# Tuning a nanobody against a Pseudomonas DUF2188 protein

Target, a DUF2188 domain-containing protein from Pseudomonas: MNVYSILKTSSGWGLYRSGSQRAKLEAQAKEDIVRMSAEILIKETASVRIFSADGSFQELRFKEGKLCS

Starting nanobody (numbered sequentially along the chain): QVQLVESGGGSVQPGESLRLSCQASGRTSDLDSTAWYRQAPGKQRELVARISSTNIKLYGDSAWGRFTISRDNTRNTVYLQMTSLNVEDTAVYYCNGRIIVRTRPIRTIDYWGRGTQVTVSS

Folding the sequences together gives this model.
Amino acid sequence: MNVYSILKTSSGWGLYRSGSQRAKLEAQAKEDIVRMSAEILIKETASVRIFSADGSFQELRFKEGKLCS
Amino acid sequence: QVQLVESGGGSVQPGESLRLSCQASGRTSDLDSTAWYRQAPGKQRELVARISSTNIKLYGDSAWGRFTISRDNTRNTVYLQMTSLNVEDTAVYYCNGRIIVRTRPIRTIDYWGRGTQVTVSS
Repeated sequence: MNVYSILKTSSGWGLYRSGSQRAKLEAQAKEDIVRMSAEILIKETASVRIFSADGSFQELRFKEGKLCS
Repeated sequence: QVQLVESGGGSVQPGESLRLSCQASGRTSDLDSTAWYRQAPGKQRELVARISSTNIKLYGDSAWGRFTISRDNTRNTVYLQMTSLNVEDTAVYYCNGRIIVRTRPIRTIDYWGRGTQVTVSS
């Protein structure tokens, strides 16, 4: 299972894989990161930790991957 | 309707940096996103990075941590800053411009540049 975090950055928000300092997705608005994360992770079984702008933990979402043919 | 011209490719040694440029012309206001793809000989073309018209940036696995995509709207140019290059980054790099057509189902129109060669060798 892949673990991701949605974190506030100096220029906006980013989706990060656990252990990485580099964003997979970057956007100015949090809602864009949340929406786009669901789309780009559609084939992955993942957990996504969502943080508030002040860096505190806000919520955890689980996403089950789809294996479609 | 949209023309894309890549530049900035060349030969470099491992560890060095290059900046690629993609200049768009024509009906560029219609583009929903611009991206860099690459294709090494014998491999499938793969996404390197994409930037939307609203500055949402998506990075492919090959670019993760080393490459940065950016846009200068005054020049209609999208850049790919590549750092810490290694031999596996050798490929032709292509600029893609995409229009999303909101039909049922959603469809895309893609424009491609001719590509620019990046070669990393010692």

All structures and binding changes here were predicted by computer, not measured.

## Trial 1: I56V/L58I/Y59F

The CDR2 changes I56V/L58I/Y59F were predicted to be deleterious. In the starting baseline, binder I56 lay against target D32 and M36, and L58 against target L25 and I40. Binder Y59 formed backbone hydrogen bonds with target K24 and touched E26. The variant could not be placed reliably, so although each swap was conservative, there were no new contacts to show which one mattered.

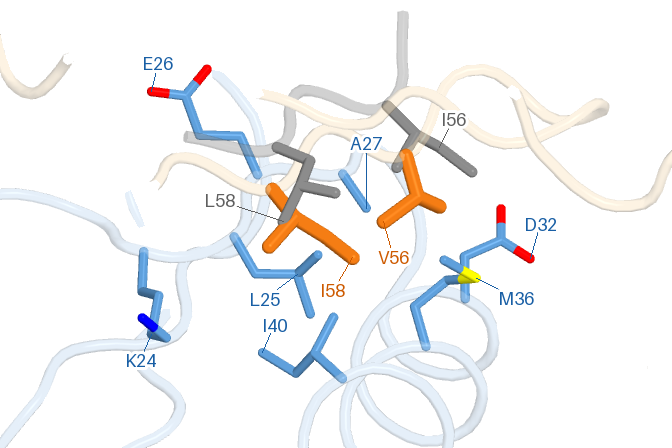
I56V and L58I near target L25, D32, M36 and I40, with old side chains in gray, new ones in orange and target residues in blue. Dashes in these pictures mark polar contacts in a single prediction; the text counts only contacts that most of the models share.

## Trial 2: S52G

With S52G, predicted affinity fell. Binder S52, in CDR2, had no consistent contact with the target, and the glycine variant had no dependable binding pose. The contacts did not explain the loss, though glycine may have loosened the loop in this background.

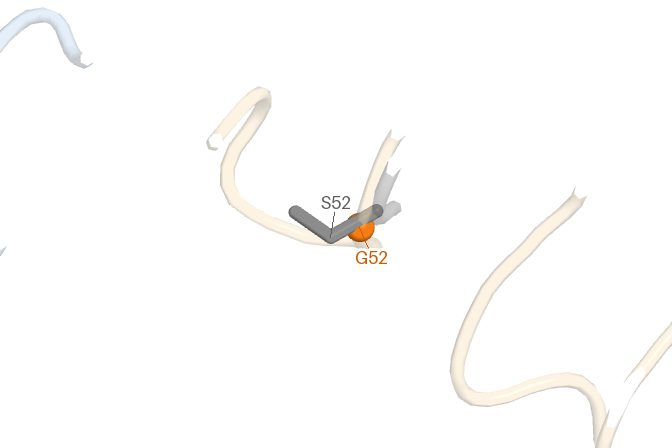
S52G, with no target residue close enough to be drawn.

## Trial 3: K57S

K57S was predicted to destabilize the complex. Binder K57 had paired backbone to backbone with target E26 and also rested against that residue. No reliable complex emerged with serine. Since serine can make the same backbone bond, the loss may have reflected the lysine's length or its positive charge beside an acidic residue.

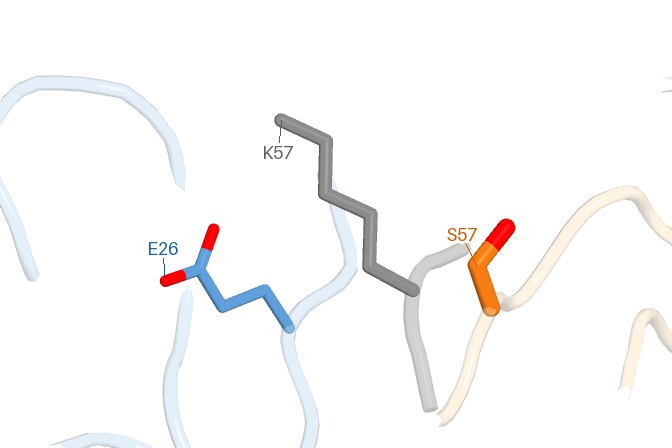
K57S beside target E26.

## Trial 4: N55I/I56L/K57Y

Predicted affinity dropped with N55I/I56L/K57Y. Binder N55 had only grazed target E26 and A27, while I56 covered target D32 and M36 and K57 paired with E26. The changes made this part of CDR2 greasier and removed its positive charge, plausibly a poor match for an acidic patch. The variant's position was too uncertain to check that.

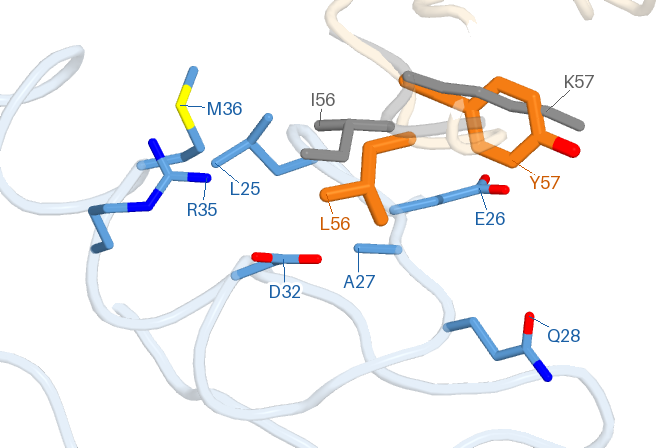
I56L and K57Y overlaid on the baseline's pose, near target E26, A27, D32 and M36.

## Trial 5: I56A/K57R/Y59H

I56A/K57R/Y59H was predicted to be strongly beneficial and became the baseline. The binder shifted on the target. A56 only brushed target E26, A27 and M36, and R57 kept the backbone bond to E26. H59 preserved the backbone bonds to target K24 and added a hydrogen bond to E26.

Elsewhere, binder R50 and S52 came to rest on target M36, and T54 gained a hydrogen bond to target D32, while L58 lost touch with target L25. The smaller residue at 56 may have let CDR2 settle differently, and histidine offered a suitable partner for glutamate, but no change could be credited alone.

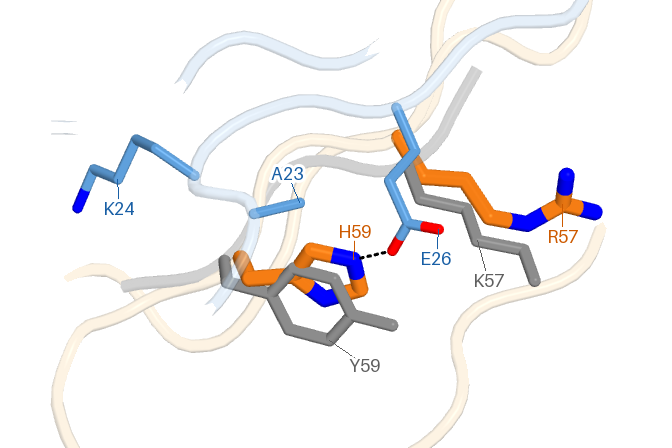
Y59H and K57R with target A23, K24 and E26.

## Trial 6: R57W/H59W/I100F

For R57W/H59W/I100F, predicted affinity fell sharply. Binder R57 and H59 had paired with the target strand at E26 and K24, and I100 in CDR3 had leaned on target E39. The model found no convincing arrangement for the variant. These large aromatic rings may have crowded the interface or displaced useful polar groups.

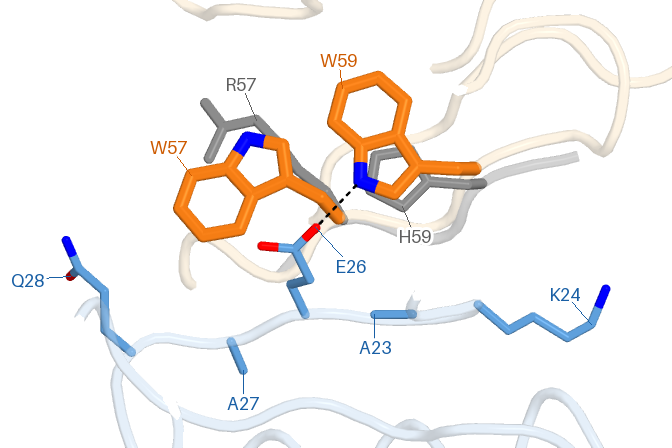
R57W and H59W near target K24, E26 and A27.

## Trial 7: R50K

R50K alone was predicted to be strongly deleterious. Binder R50, in CDR2, had lain against target M36, whereas lysine made no steady contact. Binder H59 also lost its packing with target E26, I100 left target E39, and R102 lost its salt bridge to E39. Added packing by A56 and L58 did not compensate.

Positive charge was therefore not enough. Arginine's longer reach and flat guanidinium group probably suited the methionine and helped seat both loops.

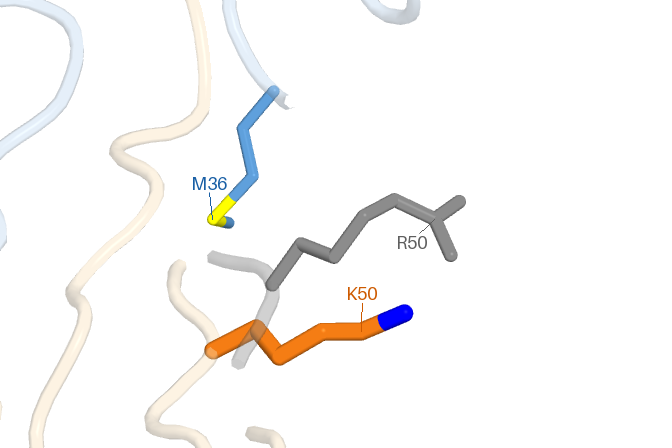
R50K beside target M36.

## Trial 8: R57T/H59K/R102Q

R57T/H59K/R102Q was predicted to destabilize the complex substantially. Binder T57 and K59 still paired with the backbone of target E26 and K24, but K59 lacked histidine's contacts with E26. In CDR3, Q102 gave up arginine's salt bridge to target E39 and made no stable contact instead.

Binder S33 gained a hydrogen bond to E39, but framework D61 and W64 lost their bonds to target K24 and A23. Backbone pairing alone apparently could not sustain the predicted affinity.

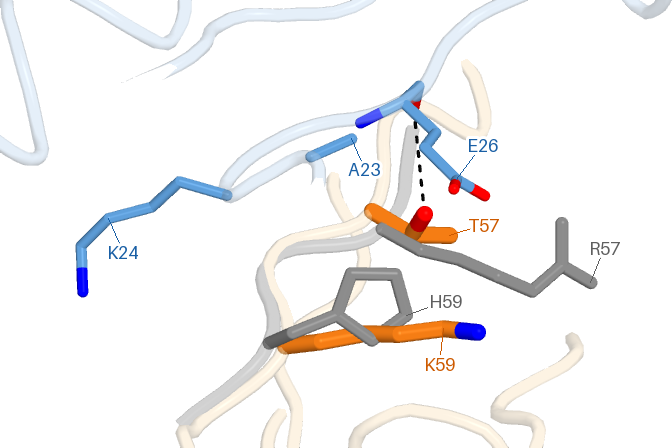
R57T and H59K with target A23, K24 and E26.

## Trial 9: R57L/P105Q/I106L

Predicted affinity declined with R57L/P105Q/I106L. Binder L57 retained the backbone bond to target E26. In CDR3, Q105 touched target K66 where proline had touched L67, and L106 stayed against target I42. Binder W64 lost its hydrogen bond to the backbone of target A23. These modest differences did not identify a cause, though the positive charge near E26 was again gone.

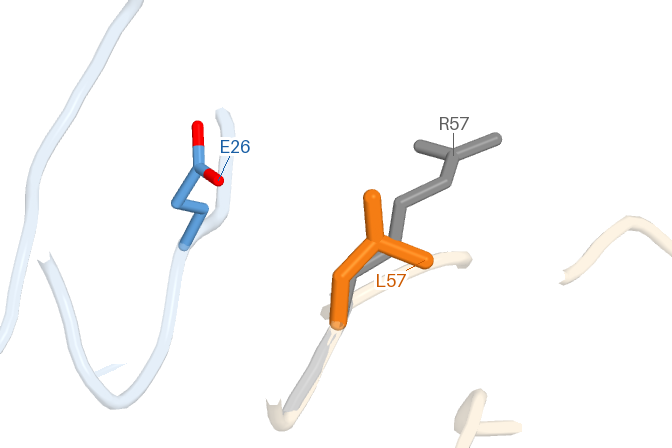
R57L beside target E26.

## Trial 10: R50E/S52N/I100P

R50E/S52N/I100P was predicted to be highly deleterious. Binder E50 lost arginine's contact with target M36, N52 only skimmed that methionine, and P100 no longer held against target E39. The pose moved, breaking the hydrogen bonds from binder T54 to target D32 and from W64 to target A23.

Binder R57 gained a salt bridge to target E26 and A56 packed more closely, but the weakened hold on the target helix probably outweighed both.

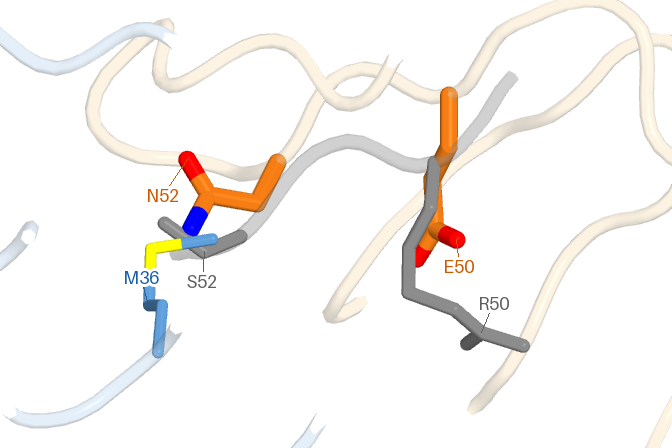
S52N and R50E near target M36.

## Trial 11: L58E

L58E was predicted to stabilize the complex and was carried forward. Binder L58 had touched target K24 and I40. Glutamate kept those contacts, added packing with target L25 and formed a salt bridge to K24. Binder D61 switched its own salt bridge from K24 to target R17.

Glutamate seemed to fit this mixed site because its methylene groups could do some of leucine's packing while its carboxylate paired with the lysine.

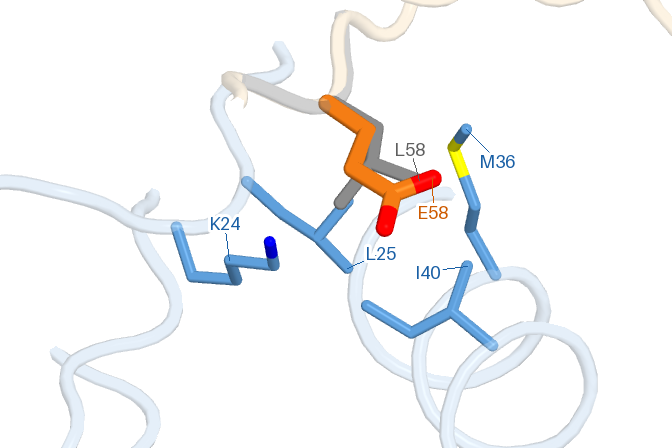
L58E with target K24, L25, M36 and I40.

## Trial 12: A56P/R57A/E58K

A56P/R57A/E58K brought a steep fall in predicted affinity. The baseline had a light contact at binder A56, backbone pairing at R57 and the E58 salt bridge to target K24. The variant yielded no trustworthy pose. Lysine at 58 would be expected to repel K24, and proline could have distorted the backbone just ahead of the pairing with target E26.

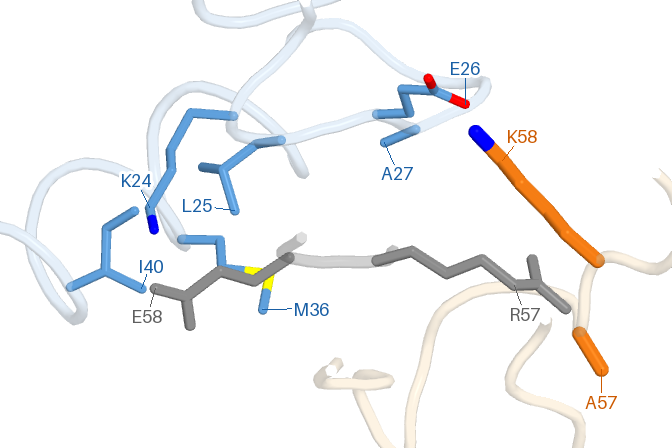
E58K and R57A overlaid on the baseline's pose, near target K24, L25, E26 and I40.

## Trial 13: T54F/E58D/I100P

T54F/E58D/I100P was predicted to destabilize the complex severely. Binder T54 had hydrogen-bonded to target D32 and R35, E58 had bridged to target K24, and I100 had touched target E39. No well-defined complex was obtained. Phenylalanine lacks threonine's hydroxyl, aspartate has less reach than glutamate, and proline constrains the backbone, so any of them could have contributed.

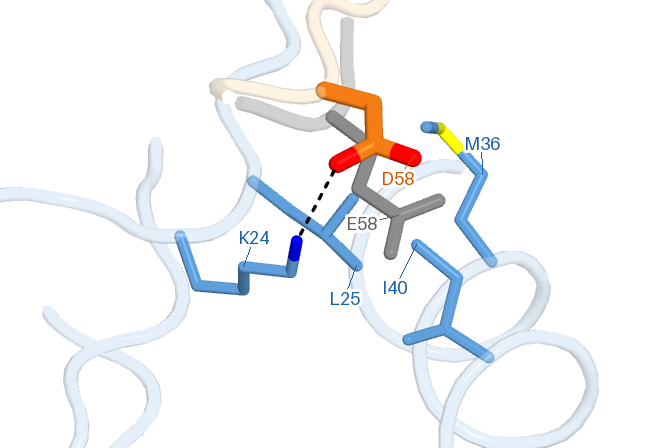
E58D near target K24, L25, M36 and I40.

## Trial 14: A56I/E58L/R104E

Predicted affinity fell markedly with A56I/E58L/R104E. The first two changes restored starting residues, adding bulk where binder A56 had brushed target M36 and removing the acid that paired with target K24. Binder R104, in CDR3, had made no lasting contact. The variant's pose was unresolved, but the result was consistent with trial 11's preference for glutamate over leucine at 58.

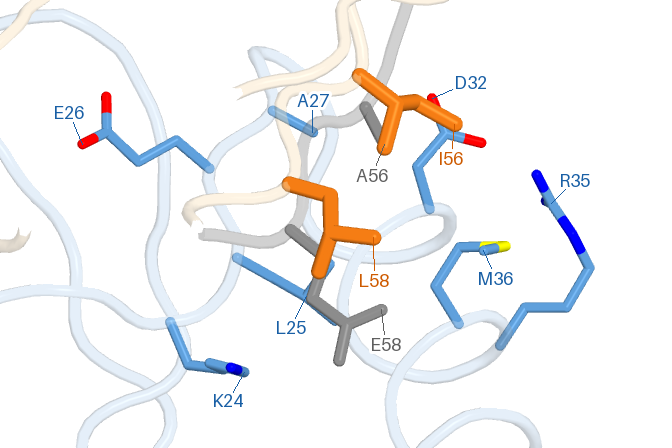
E58L and A56I near target K24, L25, D32 and M36.

## Trial 15: A56V/E58L/I100L

A56V/E58L/I100L was also predicted to be strongly deleterious. Binder V56 packed against target A27, D32 and M36, more than alanine had, yet R50 and S52 left M36 and T54 lost its bond to target D32. Binder L58 lost the salt bridge to target K24, which D61 took over, and the contact with target I40. L100 lost steady contact with target E39.

One reading was that extra bulk at 56 held its neighbors off the helix, although that change was not isolated.

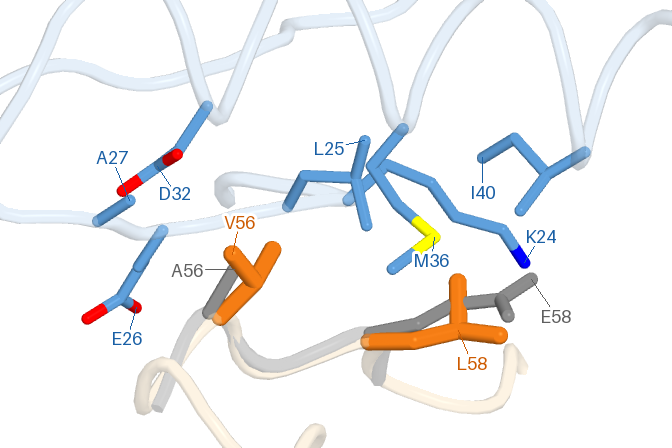
E58L and A56V with target K24, L25, A27, D32 and M36.

## Trial 16: S52G

Tried on the updated baseline, S52G was predicted to be neutral. Glycine kept only a faint contact with target M36, but binder A56 packed against that residue and T54 against target D32. Binder E58 lost contact with target L25. One like-charge encounter disappeared (binder R102 with target R35) and another appeared (binder D32 with target E39).

These shifts seemed to cancel, and the baseline stayed. The contrast with trial 2 suggested that this change depended on its surroundings.

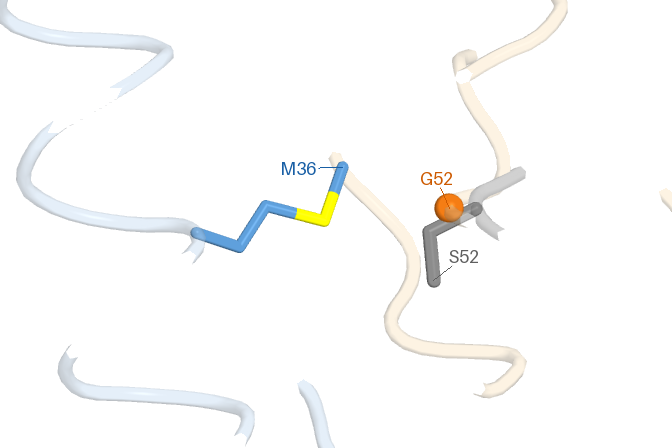
S52G beside target M36.

## Trial 17: S52G/R102W/I106N

Predicted affinity rose with S52G/R102W/I106N, which became the baseline. Binder R102 had formed a salt bridge with target E39 but sat close to the positive target R35. W102 instead lay against target A38 and E39, and N106 kept isoleucine's contact with target I42. CDR2 adjusted much as in trial 16, though T54 also lost its hydrogen bond to target D32.

Because S52G alone had been neutral, the gain probably involved the CDR3 changes, which were not separated. Tryptophan plausibly offered a broad surface to the helix without charge repulsion, something the smaller glutamine in trial 8 had not supplied.

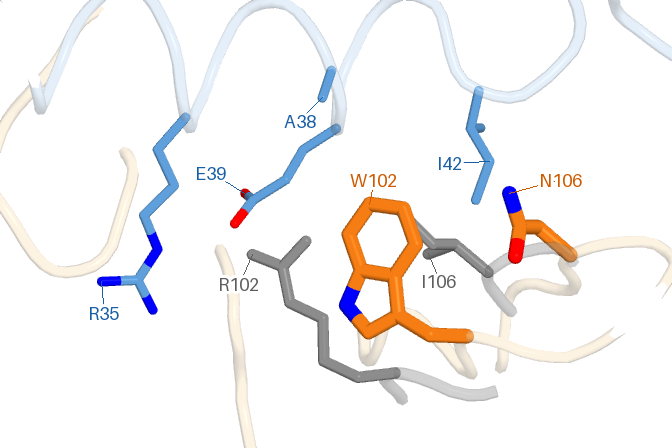
R102W and I106N with target R35, A38, E39 and I42.

## Trial 18: R50Y/G52N/E58D

R50Y/G52N/E58D was predicted to destabilize the complex greatly. Binder R50 had rested on target M36 with G52 just brushing it, while E58 had contacted target K24 and I40. The variant could not be positioned with confidence. It disturbed both 50 and 58, which single changes had shown to be sensitive, and asparagine may also have fitted poorly beside M36.

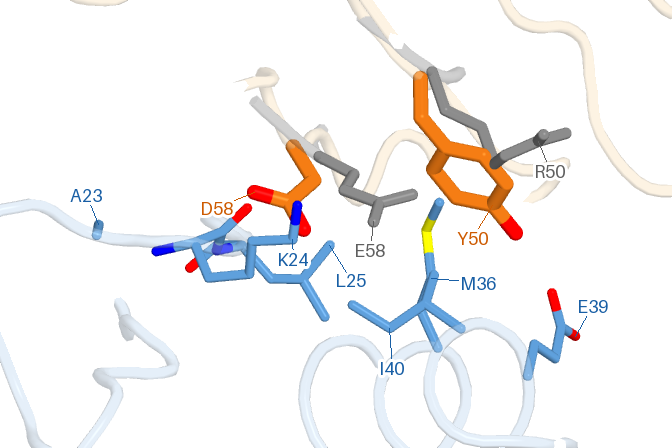
E58D and R50Y overlaid on the baseline's pose, near target K24, M36, E39 and I40.

## What this target wants from a binder

The best design came from trial 17 and carried S52G/I56A/K57R/L58E/Y59H/R102W/I106N. Its interface was confidently modelled, and its predicted affinity was far above the starting nanobody's.

Final sequence: QVQLVESGGGSVQPGESLRLSCQASGRTSDLDSTAWYRQAPGKQRELVARIGSTNAREHGDSAWGRFTISRDNTRNTVYLQMTSLNVEDTAVYYCNGRIIVWTRPNRTIDYWGRGTQVTVSS

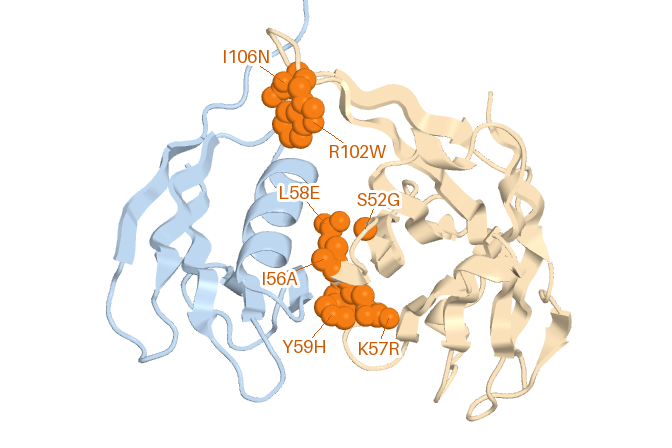
The final complex, with the target in pale blue, the binder in pale orange and side chains that differ from the start as orange spheres.

The predictions favored a CDR2 that paired with the target's K24 to E26 strand through binder positions 57 and 59, with framework W64 alongside at target R22 and A23. The clearest side-chain preferences came from single changes: glutamate at 58, bridging to target K24 while packing against I40, and arginine at 50, lying on target M36. A long basic residue at 57, histidine at 59 and a small residue at 56 were also favored, mostly on evidence from combined changes.

On the target helix and just beyond it, the predictions favored CDR3 packing: I100 against target E39 and I42, W102 against A38 and E39, and N106 and T108 against I42. Like-charge pairs remained between binder D32 and target E39, and between binder R104 and target K66.

The predictions argued against replacing R50, even with lysine, and against losing the positive charge at 57. Variants with extra bulk at 56, large aromatics along the paired strand, or a shortened or reversed charge at 58 also fared poorly, though always alongside other changes.